# Redesigning a minibinder against GroES

The target is the bacterial co-chaperonin GroES.

Target sequence: MFEKFRPLGDRVLVRRTQEQERTLGGLYIPDSAKEKPQMGKVVRAGEGERISATGAIVPLPVKEGDTIYFSKYAGTELSSDFLVVRKDEILGVLE

Starting minibinder, 82 residues: SERRARREIRRVGREFVRKKREIKRLAKQGTKESMQQAENLLDQMAAIYRDLLKRYSFSRLLNVNRQLQETKRIFMEAKRAA

In silico complex, binder last:
Amino acid sequence: MFEKFRPLGDRVLVRRTQEQERTLGGLYIPDSAKEKPQMGKVVRAGEGERISATGAIVPLPVKEGDTIYFSKYAGTELSSDFLVVRKDEILGVLE
Amino acid sequence: SERRARREIRRVGREFVRKKREIKRLAKQGTKESMQQAENLLDQMAAIYRDLLKRYSFSRLLNVNRQLQETKRIFMEAKRAA
């Protein structure tokens, strides 16, 4: 379904990662797990951020296949598995 | 049925407007307690929205999603200011 979805600009289509499986396998999940940042795999990335003053496009610091880390409330959920995250909502890339 | 779906989605939309208003009020107070209450309400909204996504397509939920996204923005701005 979302394989043909093309995020625009600084947006990134992300498939939510099953973090709980790894955590259940060896780590304690505290009752406040709701405050944990989210993780997901980049399915598709937008063309980049356009700089209004110059028109230049700054490429995104992430690409297809990267695992990214983003804030708990970041993103627009499109389904139970897919969401769109903006560049400034990304905390980091797990290489 | 379609009539039941429209009724449910409209009801949730109205509920989200009310919750957004209350979260804005709590965020304006800005205390540790009021911010915790605001976060709890936001988590409820997010959970309700996820449940709707299990049953309805994103295109049916645009208004509900808009309310949720605006509420997230309000909460995060207030949290950053604290």

All structures and binding changes described here are computer predictions, and none was measured in an experiment.

## Helix 2 beside the target's K72 and Y73

The first mutant carried the replacement D43T in the binder's second helix, and its predicted affinity decreased relative to the starting design. D43 had formed a salt bridge with the target's K72 and a hydrogen bond with the target's Y73. With threonine there, the complex could not be modelled reliably, so the new contacts were unknown. Threonine has no negative charge to offer a lysine, which may explain the loss. The starting design remained the template, the best design so far and the one on which the next mutant was built.

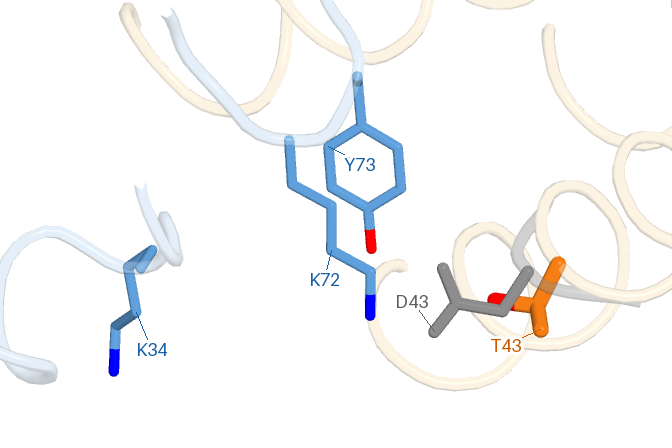
The D43T replacement near the target's K34, K72 and Y73, with the old side chain in gray, the new one in orange and target residues in blue. Dashes in these pictures mark polar contacts in a single prediction; the text counts only contacts that most of the models share.

A46M, one turn further along the same helix, increased predicted affinity. Alanine had made no consistent contact with GroES, whereas methionine lay against the target's Y73. A long, flexible, nonpolar side chain can settle onto an aromatic ring, and this one probably covered surface that a methyl group could not reach. The mutant became the template, and M46 was carried forward.

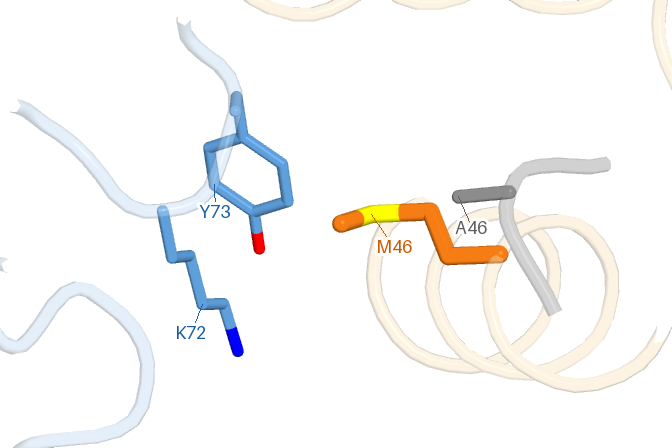
Binder replacement A46M, shown with the target's K72 and Y73.

## Along the target's loop from Y73 to S79

The next mutant combined N40T and L53F, both in helix 2, and predicted affinity fell sharply. N40 had no lasting contact with the target, but L53 had nestled against the target's E77, L78 and S79. The mutant's position on GroES was too uncertain to read contacts from it. A rigid phenyl ring may have fitted poorly where leucine had sat, although the effects of the two replacements could not be separated. Neither was kept.

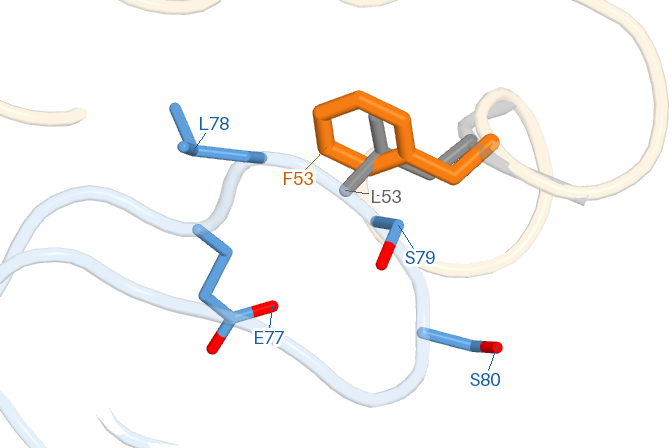
Binder replacement L53F beside the target's E77, L78, S79 and S80, with the mutant superimposed on the template's pose.

Reversing a charge in helix 3 with K72D caused a large decrease in predicted affinity. The binder's K72, which shares its number with a lysine of the target, had hydrogen-bonded to the backbone of the target's Y73 and G75 while resting against Y73. No dependable binding arrangement emerged for the mutant. Lysine can donate hydrogen bonds to backbone carbonyl oxygens, whereas aspartate is much shorter and normally only accepts them, so an important anchor was probably lost. The template kept its lysine.

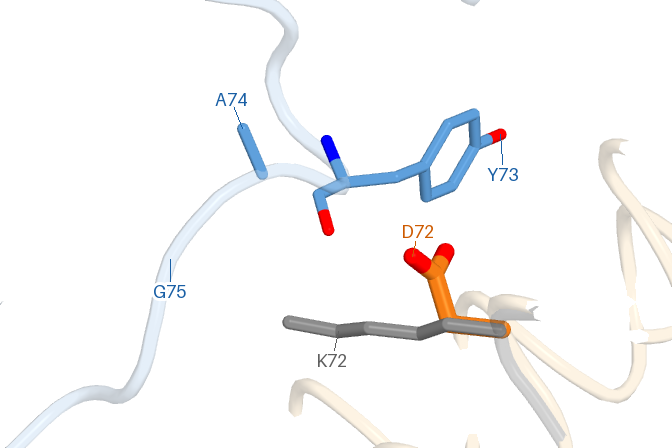
Binder replacement K72D near the target's Y73, A74 and G75, with the mutant overlaid on the template's pose.

With L53K, predicted affinity dropped steeply, and the mutant was discarded. The prediction again gave no trustworthy placement, leaving nothing to compare with leucine's contacts on the target's E77, L78 and S79. Lysine might seem a natural partner for E77, but it also brings a charge to a site that had held a branched hydrocarbon. Since this replacement was made alone, it showed that position 53 was sensitive, probably because the site favors leucine's shape and nonpolar character.

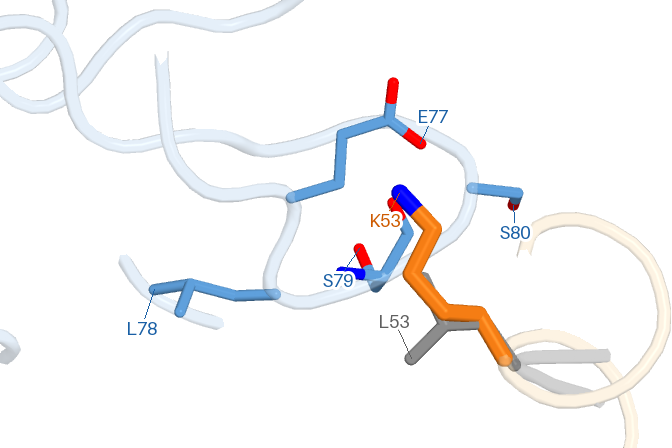
Binder replacement L53K beside the target's E77, L78, S79 and S80, with the mutant placed in the template's pose.

## The flanks of helix 2 and the near end of helix 3

Q36D, early in helix 2, left predicted affinity essentially unchanged. Glutamine had only grazed the target's K34, and aspartate made no persistent contact at all. An acid near a lysine does not guarantee a salt bridge, and the shorter side chain may simply have been out of range. The template stayed as it was.

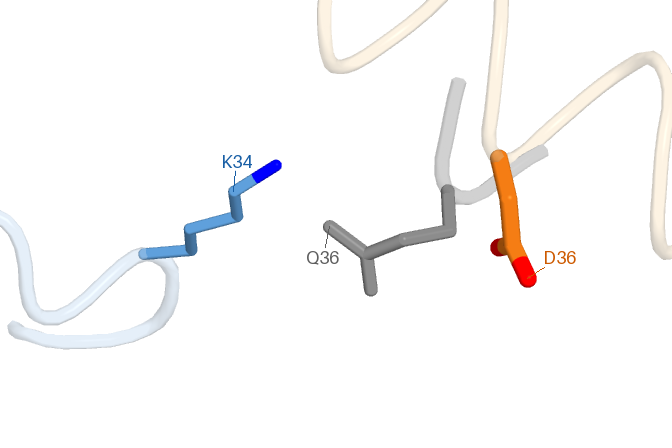
Binder replacement Q36D, shown with the target's K34.

Predicted affinity also held about level with D51R. Neither the aspartate nor the arginine engaged GroES, even though the neighboring binder residue R50 formed a salt bridge with the target's E77. Adjacent side chains on a helix point roughly 100 degrees apart, so one can sit in the interface while the next tolerates a reversal of charge. The replacement was not adopted.

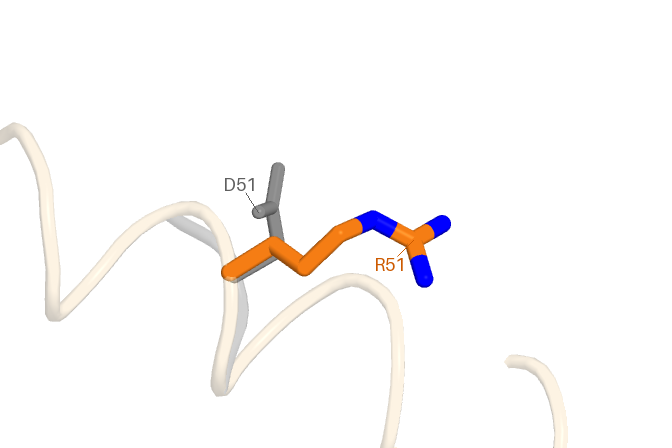
Binder replacement D51R, with no target residue near enough to be drawn.

A mutant pairing N40T with F58S showed a large decrease in predicted affinity. Position 40 stayed clear of the target with either side chain. In helix 3, F58 had lain across the target's T76 and L78, whereas serine only brushed L78. The binder's Q69 also lost its hydrogen bond to the backbone of the target's G75, and a new contact between the binder's K54 and the target's S80 was evidently no substitute. Removal of the large nonpolar ring was the likelier cause, but N40T was never tested alone. Both replacements were dropped.

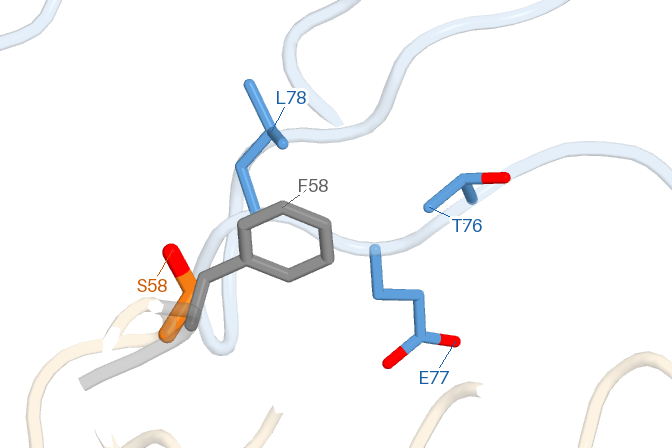
Binder replacement F58S next to the target's T76, E77 and L78.

## Polar and charged positions on both helices

E39K and Y49K were introduced together in helix 2, and predicted affinity increased. In the template, E39 had rested on the target's Y73 and hydrogen-bonded to it. K39 did not retain those contacts in this model, and it sat close to the target's K72, a charge of the same sign. K49 preserved the hydrogen bond that tyrosine had made to the backbone of the target's E77, while the binder's R50 no longer packed against that glutamate.

These contacts did not explain the gain, and neither replacement could be credited individually. The double mutant became the template, now carrying K39, M46 and K49.

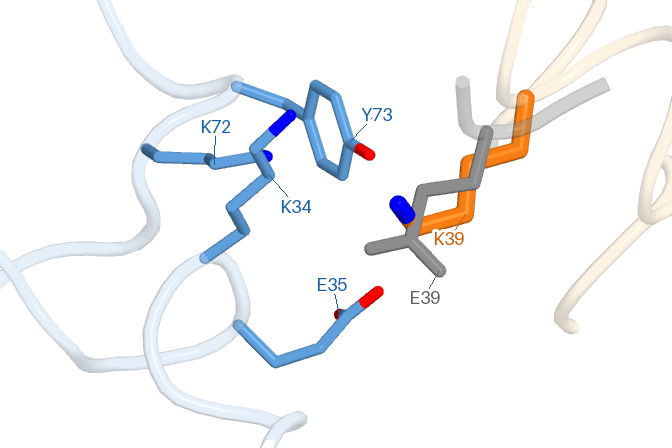
Binder replacement E39K among the target's K34, E35, K72 and Y73.

Trimming a helix 3 side chain with Q69A decreased predicted affinity. The glutamine had hydrogen-bonded to the backbone of the target's G75, while alanine had no stable contact with GroES. Glycine offers no side chain to grip, so a polar group that reaches its backbone is a useful way to hold that part of a loop. Losing this bond probably accounted for the decrease, and Q69 was retained.

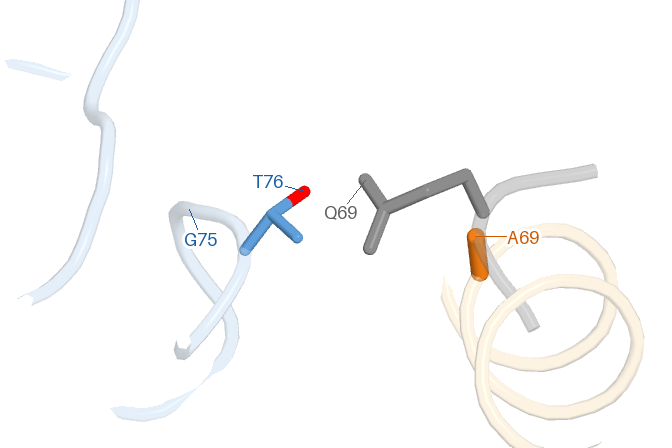
Binder replacement Q69A, shown with the target's G75 and T76.

The conservative replacement K79R, near the far end of helix 3, raised predicted affinity. Lysine had made only glancing contact with the target's E35, but arginine formed a salt bridge with it. Arginine reaches slightly further, and its flat guanidinium group pairs well with a carboxylate. Elsewhere, the binder's K39 gained a hydrogen bond to the target's Y73, and its M46 gained contact with the target's K72, so the benefit may have extended beyond the new ion pair. R79 joined the template.

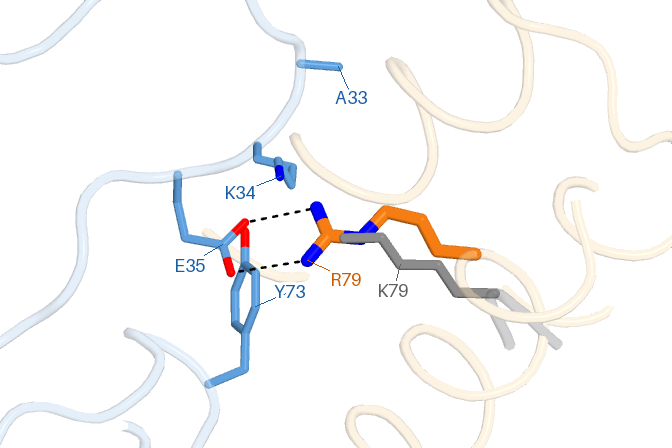
Binder replacement K79R near the target's A33, K34, E35 and Y73.

Predicted affinity went down with K39V. In this template, K39 lay against the target's Y73 and hydrogen-bonded to it, despite the nearby positive charge of the target's K72. Valine removed that possible repulsion but scarcely reached Y73, and the binder's M46 lost its contact with the target's K72. Length and a polar tip, which both lysine and the original glutamate had, seemed to matter more here than avoiding a like charge. K39 stayed.

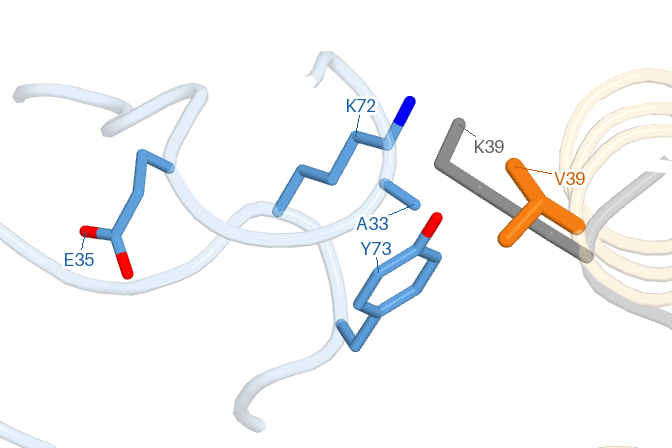
Binder replacement K39V, shown with the target's A33, E35, K72 and Y73.

D43H likewise lowered predicted affinity. Histidine kept the hydrogen bond to the target's Y73 and leaned against both that tyrosine and the target's K72, but aspartate's salt bridge to the lysine was gone. The binder's K39 moved away from the target's K72 and traded its hydrogen bond with Y73 for a salt bridge with the target's E35. Both threonine and the largely neutral histidine had now fallen short of aspartate, suggesting that the negative charge at position 43 was worth more than added packing. The template was unchanged.

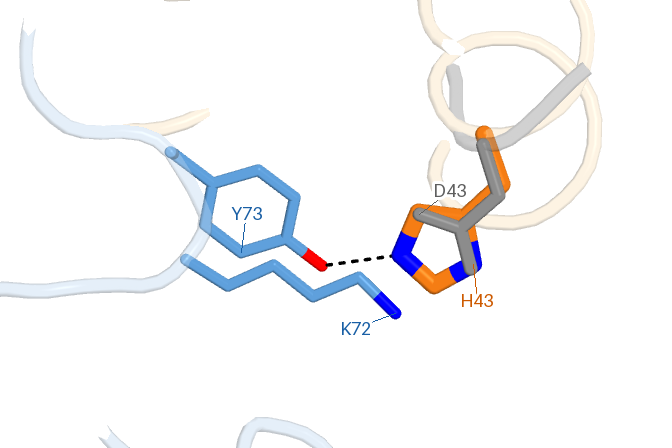
Binder replacement D43H beside the target's K72 and Y73.

## Helix 3 and the helix 2 contact with Y73

F58L brought a decrease in predicted affinity. Phenylalanine had spanned the target's T76 and L78, whereas leucine held on to L78 alone. The binder's Q69 picked up packing and a hydrogen bond with T76, while its K39 lost the hydrogen bond to the target's Y73. In line with the earlier serine mutant, a smaller side chain appeared to cover too little of this patch, even when it was nonpolar. Phenylalanine was kept.

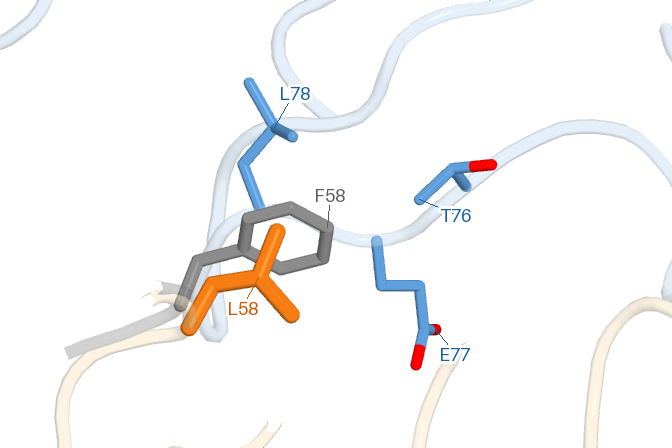
Binder replacement F58L next to the target's T76, E77 and L78.

When the binder received K72A, predicted affinity decreased greatly. Alanine made only faint contact with the target's Y73 and could not reproduce lysine's hydrogen bonds to the backbone of Y73 and G75. The binder's Q69 switched its hydrogen bond from the G75 backbone to the target's T76, and its K39 stopped bonding to Y73, although its R50 regained packing on the target's E77. Since a neutral side chain had now incurred a large loss, as aspartate had, the likely common cause was the absence of lysine's reach and donor group. The mutant was set aside.

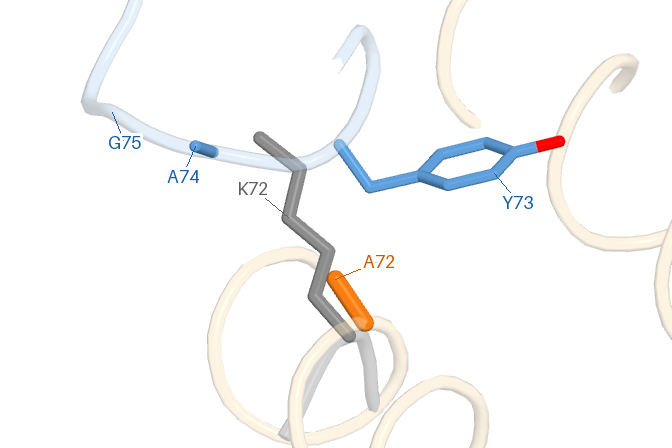
Binder replacement K72A near the target's Y73, A74 and G75.

A large fall in predicted affinity followed Q69W. Tryptophan gave up glutamine's hydrogen bond to the backbone of the target's G75 and, for all its size, hardly met the target's T76. The binder's K72 also lost its bond to the backbone of the target's Y73, and the binder's K39 lost its bond to the same residue. Alanine at position 69 had simply removed a contact, whereas the bulky ring seemed to disturb other contacts as well, which may explain the greater cost. Q69 remained in the template.

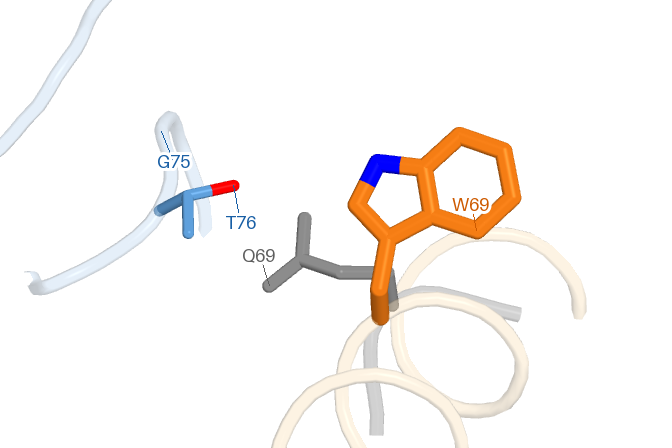
Binder replacement Q69W, shown with the target's G75 and T76.

Combining K39E in helix 2 with N63F in helix 3 decreased predicted affinity. The restored glutamate packed against the target's Y73 and hydrogen-bonded to it, as lysine had. It also exchanged the like-charge encounter with the target's K72 for a salt bridge with the target's K36. Position 63 made no regular contact as either asparagine or phenylalanine. These seemingly favorable contacts did not account for the decrease, which could have come from either replacement, and neither was carried forward.

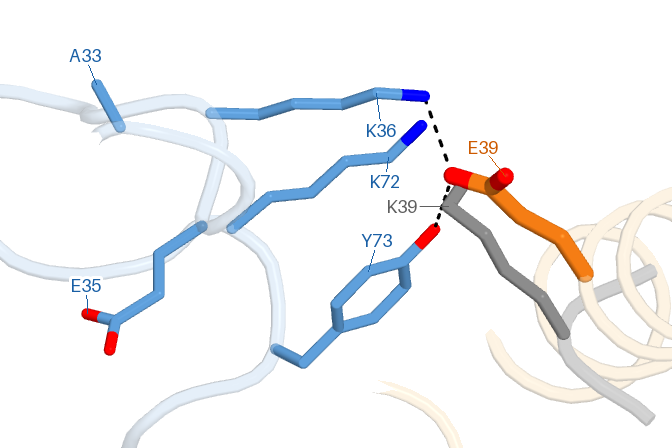
Binder replacement K39E among the target's A33, E35, K36, K72 and Y73.

The mutant bearing F58Y and M76W, both in helix 3, had much lower predicted affinity. Tyrosine still covered the target's T76 and L78, and tryptophan lay on the target's Y73 as methionine had. The differences appeared in helix 2, where M46 lost contact with the target's K72, and K39 left that lysine and its hydrogen bond with Y73 to pair with the target's E35. The added bulk may have shifted the binder, but the contacts explained so large a loss only weakly, and it could not be assigned to one replacement. The template was retained.

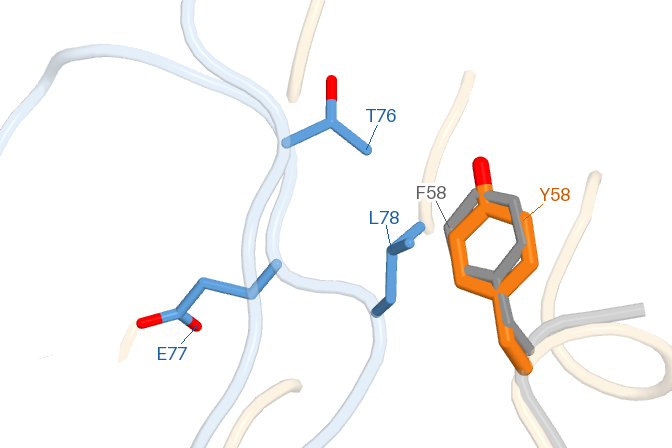
Binder replacement F58Y next to the target's T76, E77 and L78.

## The complete interface

The best design overall was the template that combined E39K, A46M, Y49K and K79R. Its predicted affinity was far higher than that of the starting design, and its interface was modelled with confidence.

Final minibinder: SERRARREIRRVGREFVRKKREIKRLAKQGTKESMQQAKNLLDQMMAIKRDLLKRYSFSRLLNVNRQLQETKRIFMEARRAA

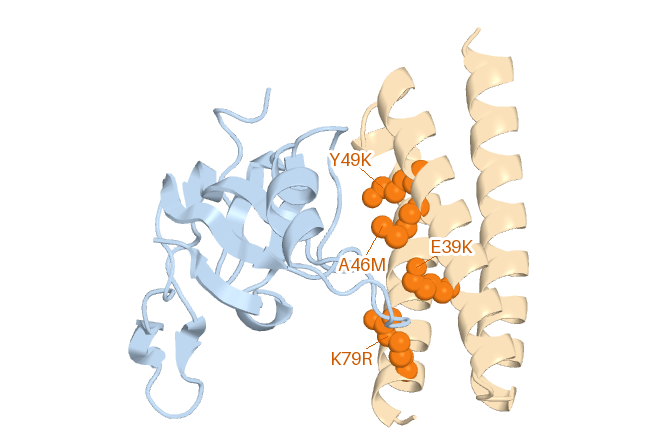
The whole final complex, with the target in pale blue, the binder in pale orange and the side chains that differ from the start as orange spheres.

## What GroES wants from a binder

The predictions favored a binder that surrounded the target's Y73 and gripped the loop beyond it. The binder's L42, M46 and M76 supplied nonpolar contact with the tyrosine, with methionine preferred to alanine at position 46. Position 39 was best served by a long polar side chain, though lysine's advantage over glutamate was never isolated. Position 43 favored aspartate, which paired with the target's K72.

Along the loop backbone, the models favored lysine at binder position 72 and glutamine at 69, both able to hydrogen-bond to the target's G75. The binder's K49 bonded to the backbone of the target's E77, and its R50 paired with that residue's carboxylate. Leucine at binder position 53 and phenylalanine at 58 covered the target from T76 to S79, and arginine at binder position 79 reached the target's E35.

The predictions argued against removing the acid at binder position 43, putting lysine at 53, shrinking 39 or 58, and swapping 69 or 72 for side chains that miss the target's backbone. Larger rings at positions 53, 58 and 76 appeared only in double mutants, but those had large predicted losses and gave reason for caution. The charge changes tried at positions 36 and 51, at or beyond the edge of the interface, made little predicted difference.